# Mutating a nanobody against a SpoIIAA-like protein

The target is a SpoIIAA-like protein from Thiomicrorhabdus.

Target sequence: MGFTLHRDDENNLLHAHYEKETSYQDRIDLLDQLIEVLKIQPMMNVLINVSEAESHMSDDEQLEYGKRLARHAHYFLRNKTAIVKKHHNPHPFILVSAYAEGLDSIVEFSKVTEALAWINGEIS

Starting nanobody, numbered sequentially along the chain: QVQLQESGGGLVQAGGSLRLSCAASGSDSIIEHMGWYRQAPGKQREFVAISIGGSTGYAGSVKGRFTISRDNAKNTVYLQMNSLEPEDTAVYYCNVRDRPRRYWGQGTQVTVSA

A model of the two together, with the target as the first chain:
Amino acid sequence: MGFTLHRDDENNLLHAHYEKETSYQDRIDLLDQLIEVLKIQPMMNVLINVSEAESHMSDDEQLEYGKRLARHAHYFLRNKTAIVKKHHNPHPFILVSAYAEGLDSIVEFSKVTEALAWINGEIS
Amino acid sequence: QVQLQESGGGLVQAGGSLRLSCAASGSDSIIEHMGWYRQAPGKQREFVAISIGGSTGYAGSVKGRFTISRDNAKNTVYLQMNSLEPEDTAVYYCNVRDRPRRYWGQGTQVTVSA
Repeated sequence: MGFTLHRDDENNLLHAHYEKETSYQDRIDLLDQLIEVLKIQPMMNVLINVSEAESHMSDDEQLEYGKRLARHAHYFLRNKTAIVKKHHNPHPFILVSAYAEGLDSIVEFSKVTEALAWINGEIS
Repeated sequence: QVQLQESGGGLVQAGGSLRLSCAASGSDSIIEHMGWYRQAPGKQREFVAISIGGSTGYAGSVKGRFTISRDNAKNTVYLQMNSLEPEDTAVYYCNVRDRPRRYWGQGTQVTVSA
């Protein structure tokens, strides 16, 4: 149900994976858990795999999520966040909100291997 | 590799308007992430506007005055700048992300006189 979060201290990486059925509350919970780790380890990178998720946020939910992300944007400025998805971005308001806060450190990929290469500085 | 060509900068009096263009070449696909940044003398480069697919976002200092738009067939992004103020004086840079890489233009000077 929802998501998994694995902390990989050896590679300085938080691995999150949304399961097929995810709720809006699951997305808020993951964001909050990421924030709690980043408060302590602000340089830890994040990989969020959303490729199996089938549910979407409504426009209103996207706006509320974006406001929450904006309030905590500074936790994401000193690291890299990769989102792995297999389809066109179904939540464009979230990414637009991130860019408006200077979070161009959030990047989308179609493959985990590409995301890891970017996180590890092997591609810009 | 993607190359970016900005145009449309220049000198304008306060209250005036300019329209910037940026054409992206070297990609066979539509570039989803296209935007504008600016850098005033002695300041850090700052975000101005972004277009991601059909959605747009703006820095607070330009919201309501600037409008970003795009022509996907030409991989071209535009910035309509209205009600310009002297504080808008800067070099404006086009930026795109042609996943996963980020590309910058050479910049175009916008100067707003009092």

All structures and binding outcomes here are computed predictions, not measurements.

## Mutant 1

With tyrosine in place of the binder's Arg97, predicted binding is worse than for the starting design, which remains the running best. This CDR3 arginine hydrogen-bonds to the backbone of the target's Asp104 and lies against its Val107. The mutant has no reliable pose, but a rigid ring may fit poorly where a flexible, charged chain sits.

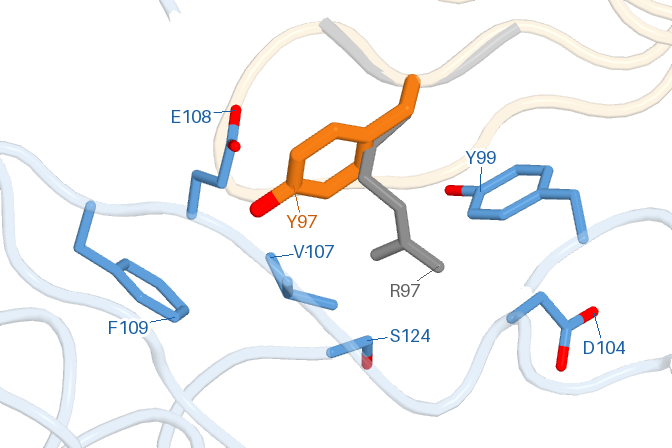
Tyrosine in place of Arg97, laid onto the earlier pose near the target's Asp104 and Val107, with the old side chain gray, the new one orange and target residues blue. The close-ups each come from a single predicted structure, whose polar contacts are dashed; the text goes by what most predictions agree on, which may be fewer bonds.

## Mutant 2

The mutant with glutamate in place of both Ile52 and Gly57, in CDR2, appears to be a weaker binder when modelled. Ile52 rests on the target's helical residues Leu95 and Val96, and Gly57 grazes that valine. The new pose is uncertain, though charges plausibly suit this nonpolar surface badly.

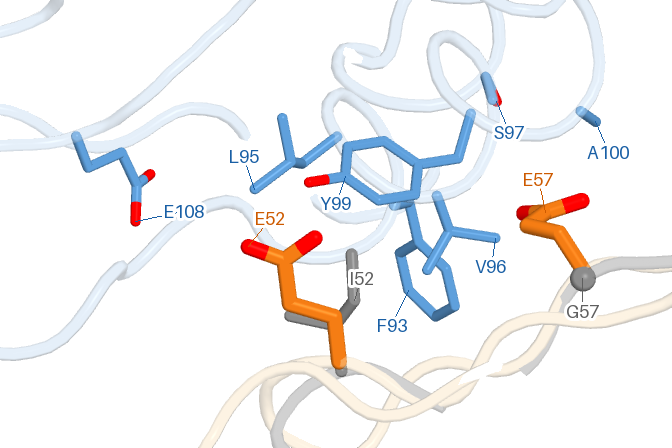
Glutamates in place of Ile52 and Gly57, laid onto the earlier pose near the target's Leu95 and Val96.

## Mutant 3

When you put phenylalanine in place of Ile50 and histidine in place of Arg99, predicted affinity falls. Ile50, in CDR2, meets the target's Tyr99. The binder's Arg99, in CDR3, lies along the target's Glu108 and Phe109 and hydrogen-bonds to its Ser110. No dependable pose shows which ring is responsible.

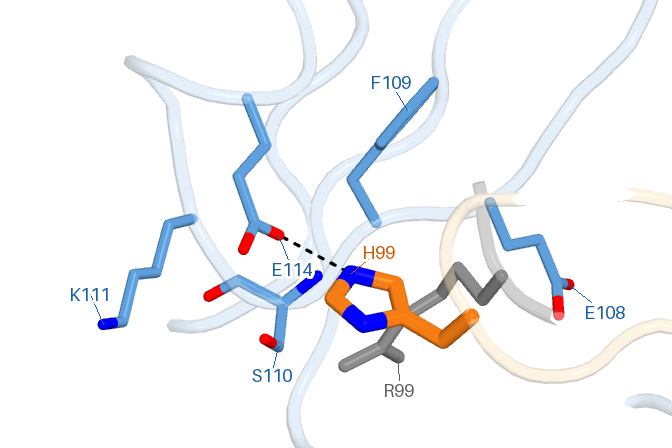
Histidine in place of Arg99, near the target's Glu108, Phe109 and Ser110.

## Mutant 4

Relative to the running best, valine in place of Ile50 and leucine in place of Pro100 weaken the predicted association. Valine offers less surface to the target's Tyr99, while leucine removes a rigid CDR3 ring that sits against the target's Phe109 and Ile123. Either could matter, but the complex is too uncertain to tell.

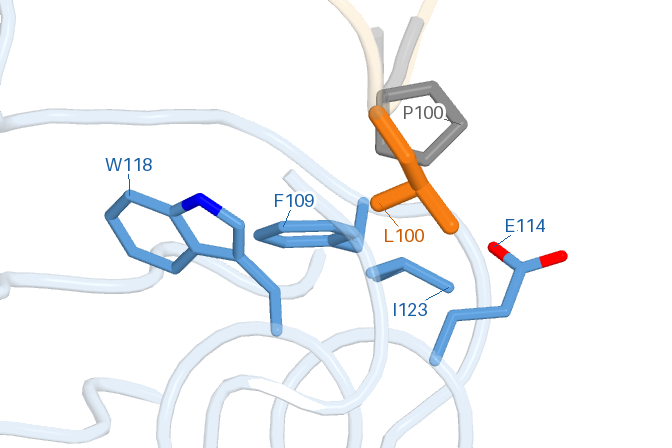
Leucine in place of Pro100, laid onto the earlier pose near the target's Phe109 and Ile123.

## Mutant 5

Next to the running best, the mutant with glycine in place of Arg99 is predicted to bind far better. Glycine gives up the arginine's contacts and only brushes the target's strand at Val107 and Glu108. Neighbouring CDR3 residues lose some packing too.

The gains lie elsewhere: the binder's Ile50 reaches the target's Val96, Ile52 reaches its Pro92, and Glu32 in CDR1 hydrogen-bonds to the backbone of its Asn89. Removing a long side chain may let the nanobody settle against the helix. This mutant becomes the running best.

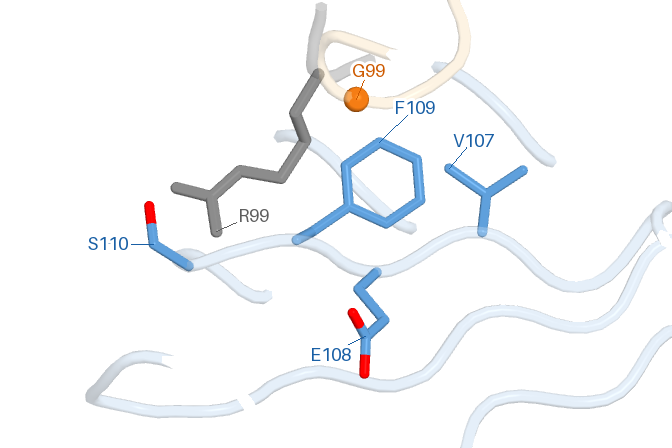
Glycine in place of Arg99, near the target's Val107, Glu108 and Phe109.

## Mutant 6

With tryptophan in place of both Ile52 and Ser55, predicted binding is far worse. Ile52 now fits among the target's Pro92, Leu95, Val96 and Tyr99, while Ser55, also in CDR2, touches its Pro92 and Phe93. No reliable pose emerges; two large rings may overfill this space.

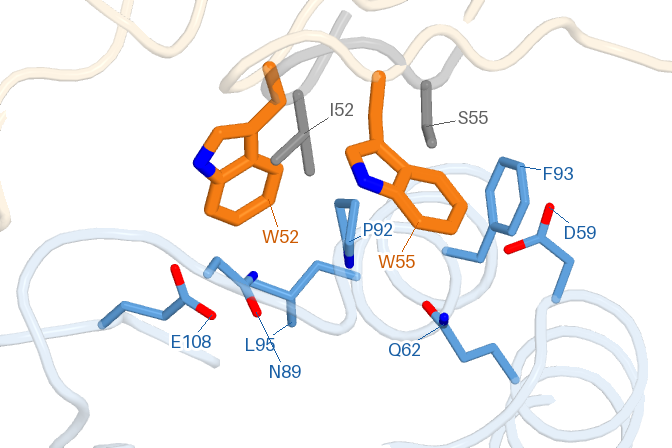
Tryptophans in place of Ile52 and Ser55, near the target's Pro92, Phe93 and Leu95.

## Mutant 7

The mutant with leucine in place of Ile50 and lysine in place of Arg102 is modelled as a much weaker binder. Leucine still meets the target's Val96 and Tyr99. Lysine, in CDR3, keeps the salt bridge to the target's Asp104 and adds a backbone hydrogen bond.

However, the binder's framework Tyr37 loses its hydrogen bond to that aspartate, and Glu32 and Ile52 part from the target's Asn89 and Pro92, respectively. Conservative mutations can apparently disturb contacts some distance away.

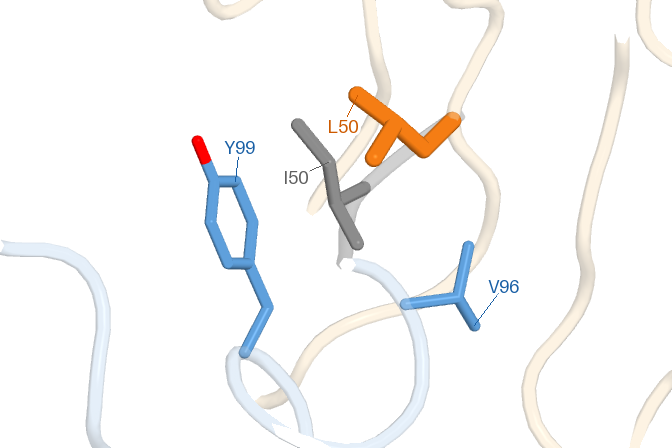
Leucine in place of Ile50, beside the target's Val96 and Tyr99.

## Mutant 8

When you put asparagine in place of Gly57 and tyrosine in place of Arg102, predicted affinity falls sharply. Asparagine reaches the target's Phe93, and tyrosine hydrogen-bonds to the target's Tyr99 and Ile106 backbone. But the salt bridge to the target's Asp104 goes, the pose shifts, and the binder's Glu32 loses its salt bridge to the target's Lys85. The new contacts seemingly cannot replace these charge pairs.

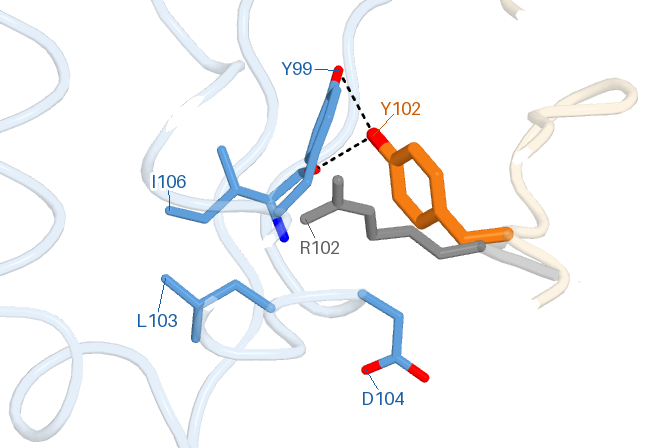
Tyrosine in place of Arg102 near the target's Tyr99, Asp104 and Ile106, with the old binder laid onto the new pose.

## Mutant 9

Relative to the running best, serine in place of Ile52 and tryptophan in place of Tyr58 greatly weaken the predicted association. Small, polar serine probably cannot cover the target's helix as isoleucine does. Tyr58, in CDR2, only skims the target's Ala100, but with the pose unresolved, tryptophan could also contribute.

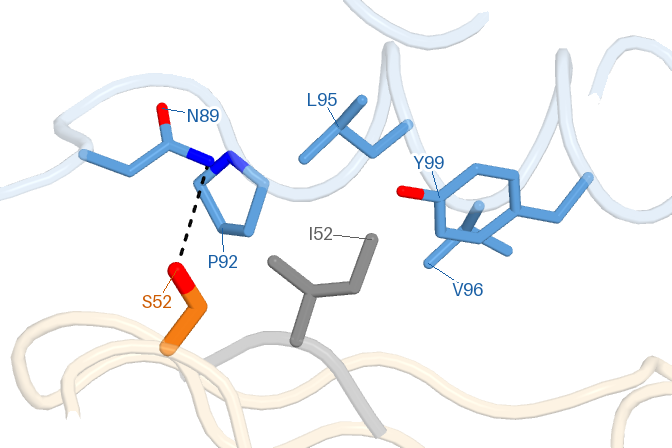
Serine in place of Ile52, near the target's Pro92, Leu95 and Val96.

## Mutant 10

Next to the running best, the mutant with serine in place of Glu32 and tyrosine in place of Gly99 is expected to bind far worse. Serine cannot form a salt bridge with the target's Lys85, and tyrosine restores bulk beside the target's strand. Both are plausible causes, though no trustworthy pose supports either.

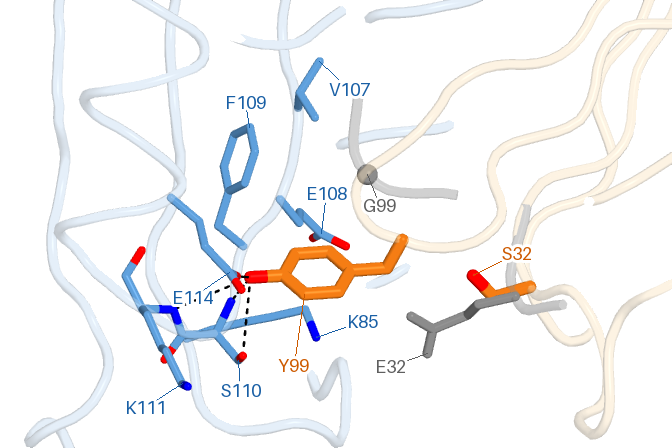
Serine in place of Glu32 and tyrosine in place of Gly99, near the target's Lys85, Glu108 and Phe109.

## Mutant 11

With aspartate in place of Glu32 and leucine in place of Ile52, predicted binding is far worse. Aspartate keeps the charge but makes no steady contact, suggesting it is too short to reach the target's Lys85. Leucine retains the target's Leu95 and Val96 but loses its Pro92 and Tyr99. The binder's His33 also loses a hydrogen bond to the target's Glu108. Length and branching seem to count alongside chemical class.

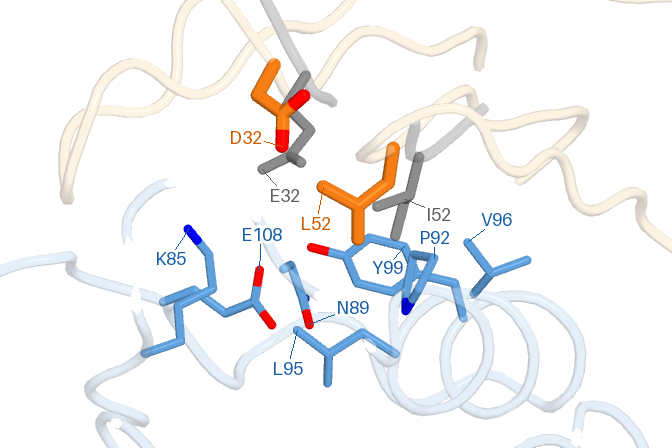
Aspartate in place of Glu32 and leucine in place of Ile52, near the target's Lys85, Pro92 and Val96.

## Mutant 12

The mutant with tryptophan in place of both His33 and Gly99 looks a much weaker binder when modelled. His33, in CDR1, hydrogen-bonds to the target's Glu108, which Gly99 also brushes. The mutant cannot be placed with confidence; crowding around that glutamate is one possible reason.

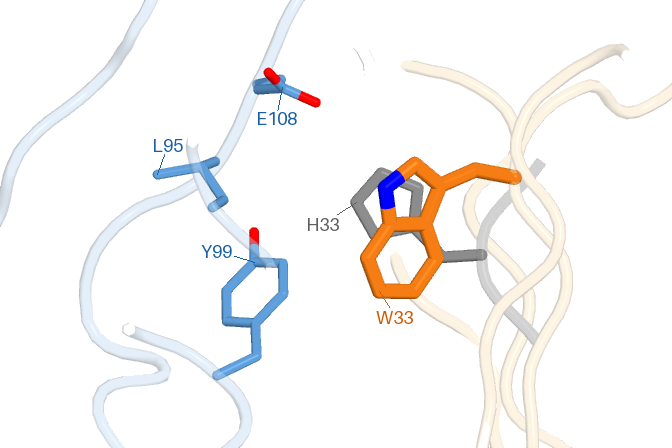
Tryptophan in place of His33, near the target's Tyr99 and Glu108.

## Mutant 13

When you put arginine in place of Gly54 and alanine in place of Ser55, predicted affinity rises. Gly54, in CDR2, has no steady contact, whereas arginine forms a salt bridge with the target's Asp59 and lies against its Phe93. Alanine keeps serine's contacts with the target's Pro92 and Phe93 and adds its Val96, as suits a methyl group on a nonpolar patch. Either mutation may help, and both enter the running best.

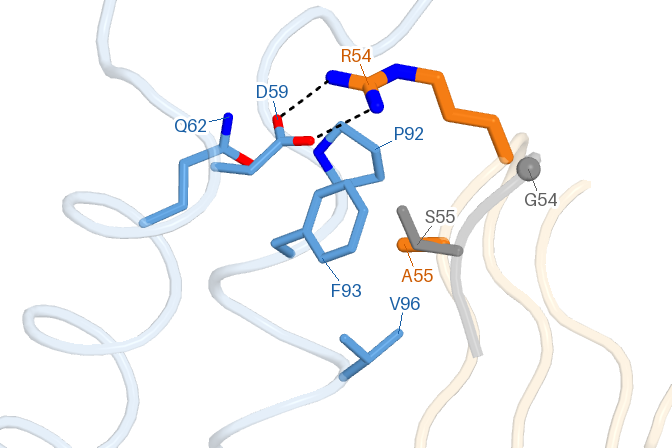
Arginine in place of Gly54 and alanine in place of Ser55, near the target's Asp59, Pro92, Phe93 and Val96.

## Mutant 14

Relative to the running best, threonine in place of Ile52 and proline in place of Gly99 greatly weaken the predicted association. Threonine, branched like isoleucine but smaller and more polar, keeps only the target's Leu95. Proline scarcely meets the target's Glu108 and may constrain CDR3, where Pro100 loses contact with the target's Trp118 and Ser124.

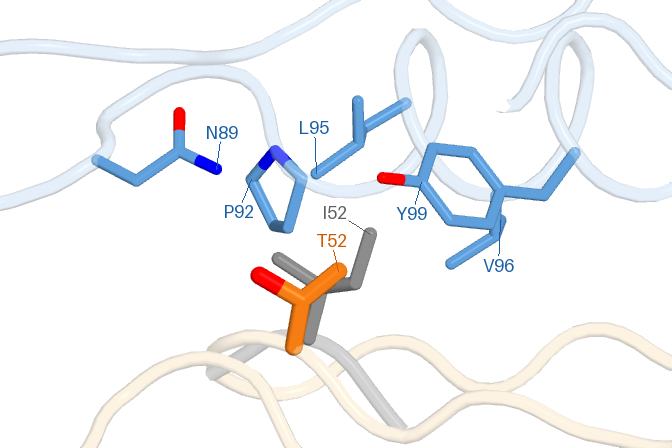
Threonine in place of Ile52, near the target's Pro92, Leu95 and Val96.

## Mutant 15

Next to the running best, the mutant with leucine in place of Tyr58 and lysine in place of Arg97 is predicted to bind better. Leucine, like tyrosine, only grazes the target's Ala100. Arginine hydrogen-bonds to the target's backbone at Asp104 and Ile106; lysine instead lies along the strand at Val107 and Phe109 and bonds to the Glu108 backbone.

The binder's Pro100 gains the target's Glu114 and Ile123, and Glu32 no longer sits close to the like-charged target Glu108, although Phe47 and Ile52 lose some packing. The contacts point toward lysine, but its effect is not isolated. Both mutations join the running best.

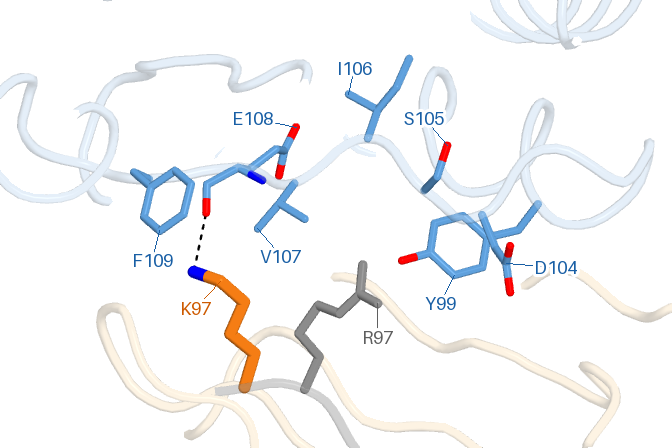
Lysine in place of Arg97, near the target's Val107, Glu108 and Phe109.

## Mutant 16

With histidine in place of Arg54 and tyrosine in place of Gly57, predicted binding is far worse. Histidine touches the target's Pro92 but forms no salt bridge with its Asp59. Tyrosine reaches the target's Leu63, Val96 and Ala100, yet the pose shifts, and the framework's Tyr37 and Phe47 let go of the target's Asp104 and Tyr99. The added ring may wedge the binder out of position.

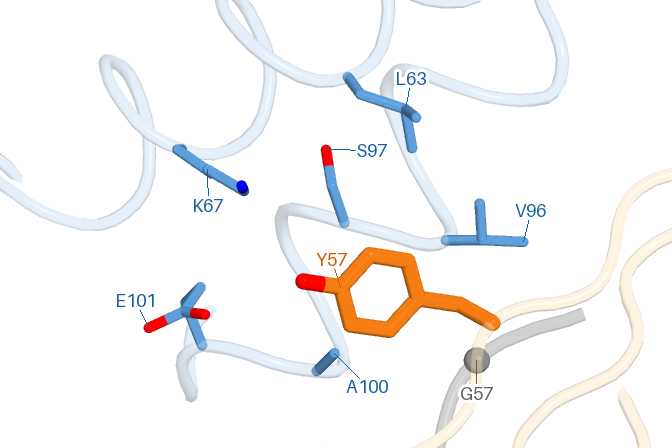
Tyrosine in place of Gly57, near the target's Leu63, Val96 and Ala100.

## Mutant 17

The mutant with aspartate in place of Arg54 and tyrosine in place of Leu58 is modelled as a weaker binder. Aspartate makes no steady contact and may be repelled by the target's Asp59, while tyrosine again only skims the target's Ala100. The pose shifts, separating the binder's Ala55 from the target's Val96 and Lys97 from its Val107.

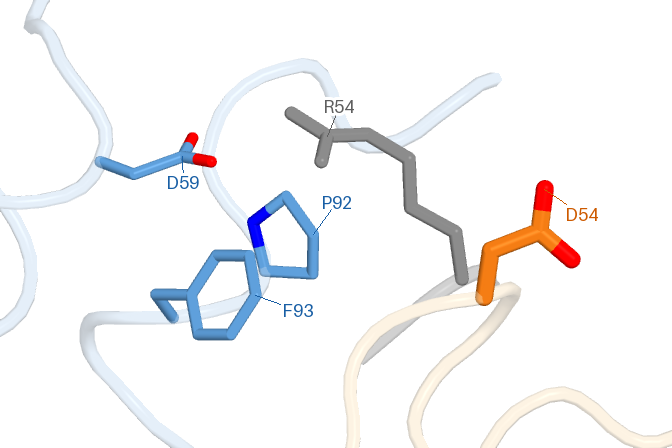
Aspartate in place of Arg54, near the target's Asp59 and Phe93.

## Mutant 18

When you put lysine in place of Leu58, predicted affinity holds about steady. Both side chains make only glancing contact with the target's Ala100, which probably explains why a charge is tolerated. The running best keeps leucine.

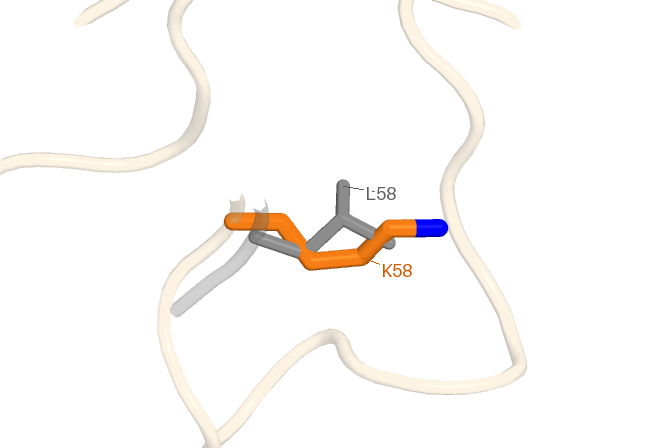
Lysine in place of Leu58, with no target residue close enough to be drawn.

## Mutant 19

Relative to the running best, glycine in place of Arg54 weakens the predicted association. The contacts with the target's Asp59 and Phe93 disappear, and the binder's Ile52 regains only the target's Leu95. This single reversal shows that arginine contributes to the prediction in its own right, so it stays.

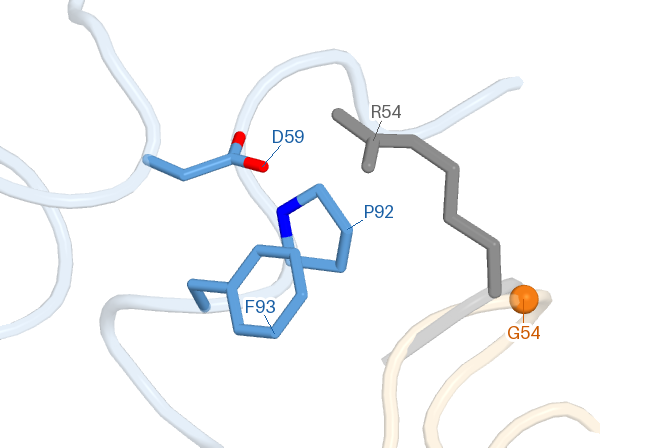
Glycine in place of Arg54, near the target's Asp59 and Phe93.

## What the predictions favor

The best design is mutant 15, which carries Arg54, Ala55, Leu58, Lys97 and Gly99. It has a confidently modelled interface and is predicted to bind far better than the starting nanobody.

Final sequence: QVQLQESGGGLVQAGGSLRLSCAASGSDSIIEHMGWYRQAPGKQREFVAISIGRATGLAGSVKGRFTISRDNAKNTVYLQMNSLEPEDTAVYYCNVKDGPRRYWGQGTQVTVSA

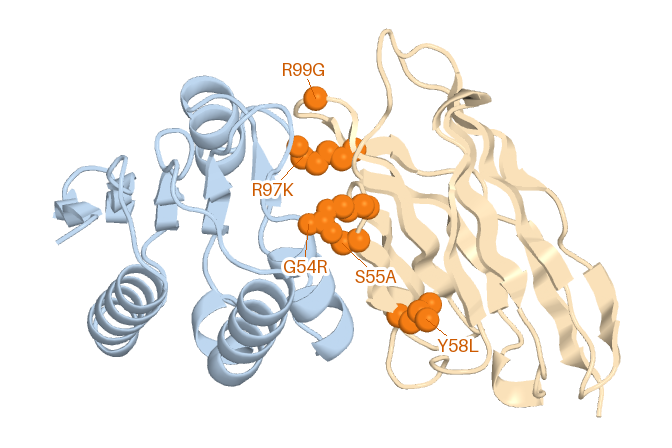
The final complex, with the target pale blue, the binder pale orange and the side chains that differ from the start as orange spheres.

Against the target's helix, from Pro92 to Tyr99, the predictions favor closely fitted nonpolar residues: the binder's Phe47, Ile50, Ile52 and Ala55. Every replacement of either isoleucine fares worse, though always alongside a second mutation. Beside the target's strand, from Val107 to Phe109, they favor glycine at binder position 99, flanked by a slender Lys97 and a rigid Pro100.

Polar partners complete the modelled interface. The binder's Arg54 supplies a long, positive side chain for the target's Asp59, and Glu32 a long, negative one for its Lys85. The binder's His33 and Tyr37 hydrogen-bond to the target's Glu108 and Asp104, respectively.

Binder position 58 accepts leucine or lysine alike. The predictions argue against bulk at binder positions 57 and 99, an aromatic ring at 97, polar or oversized residues at 52, and shortening the charged side chains at 32 and 54. Of this advice, Gly99 and Arg54 have the firmest support, because single mutations isolate their predicted benefit.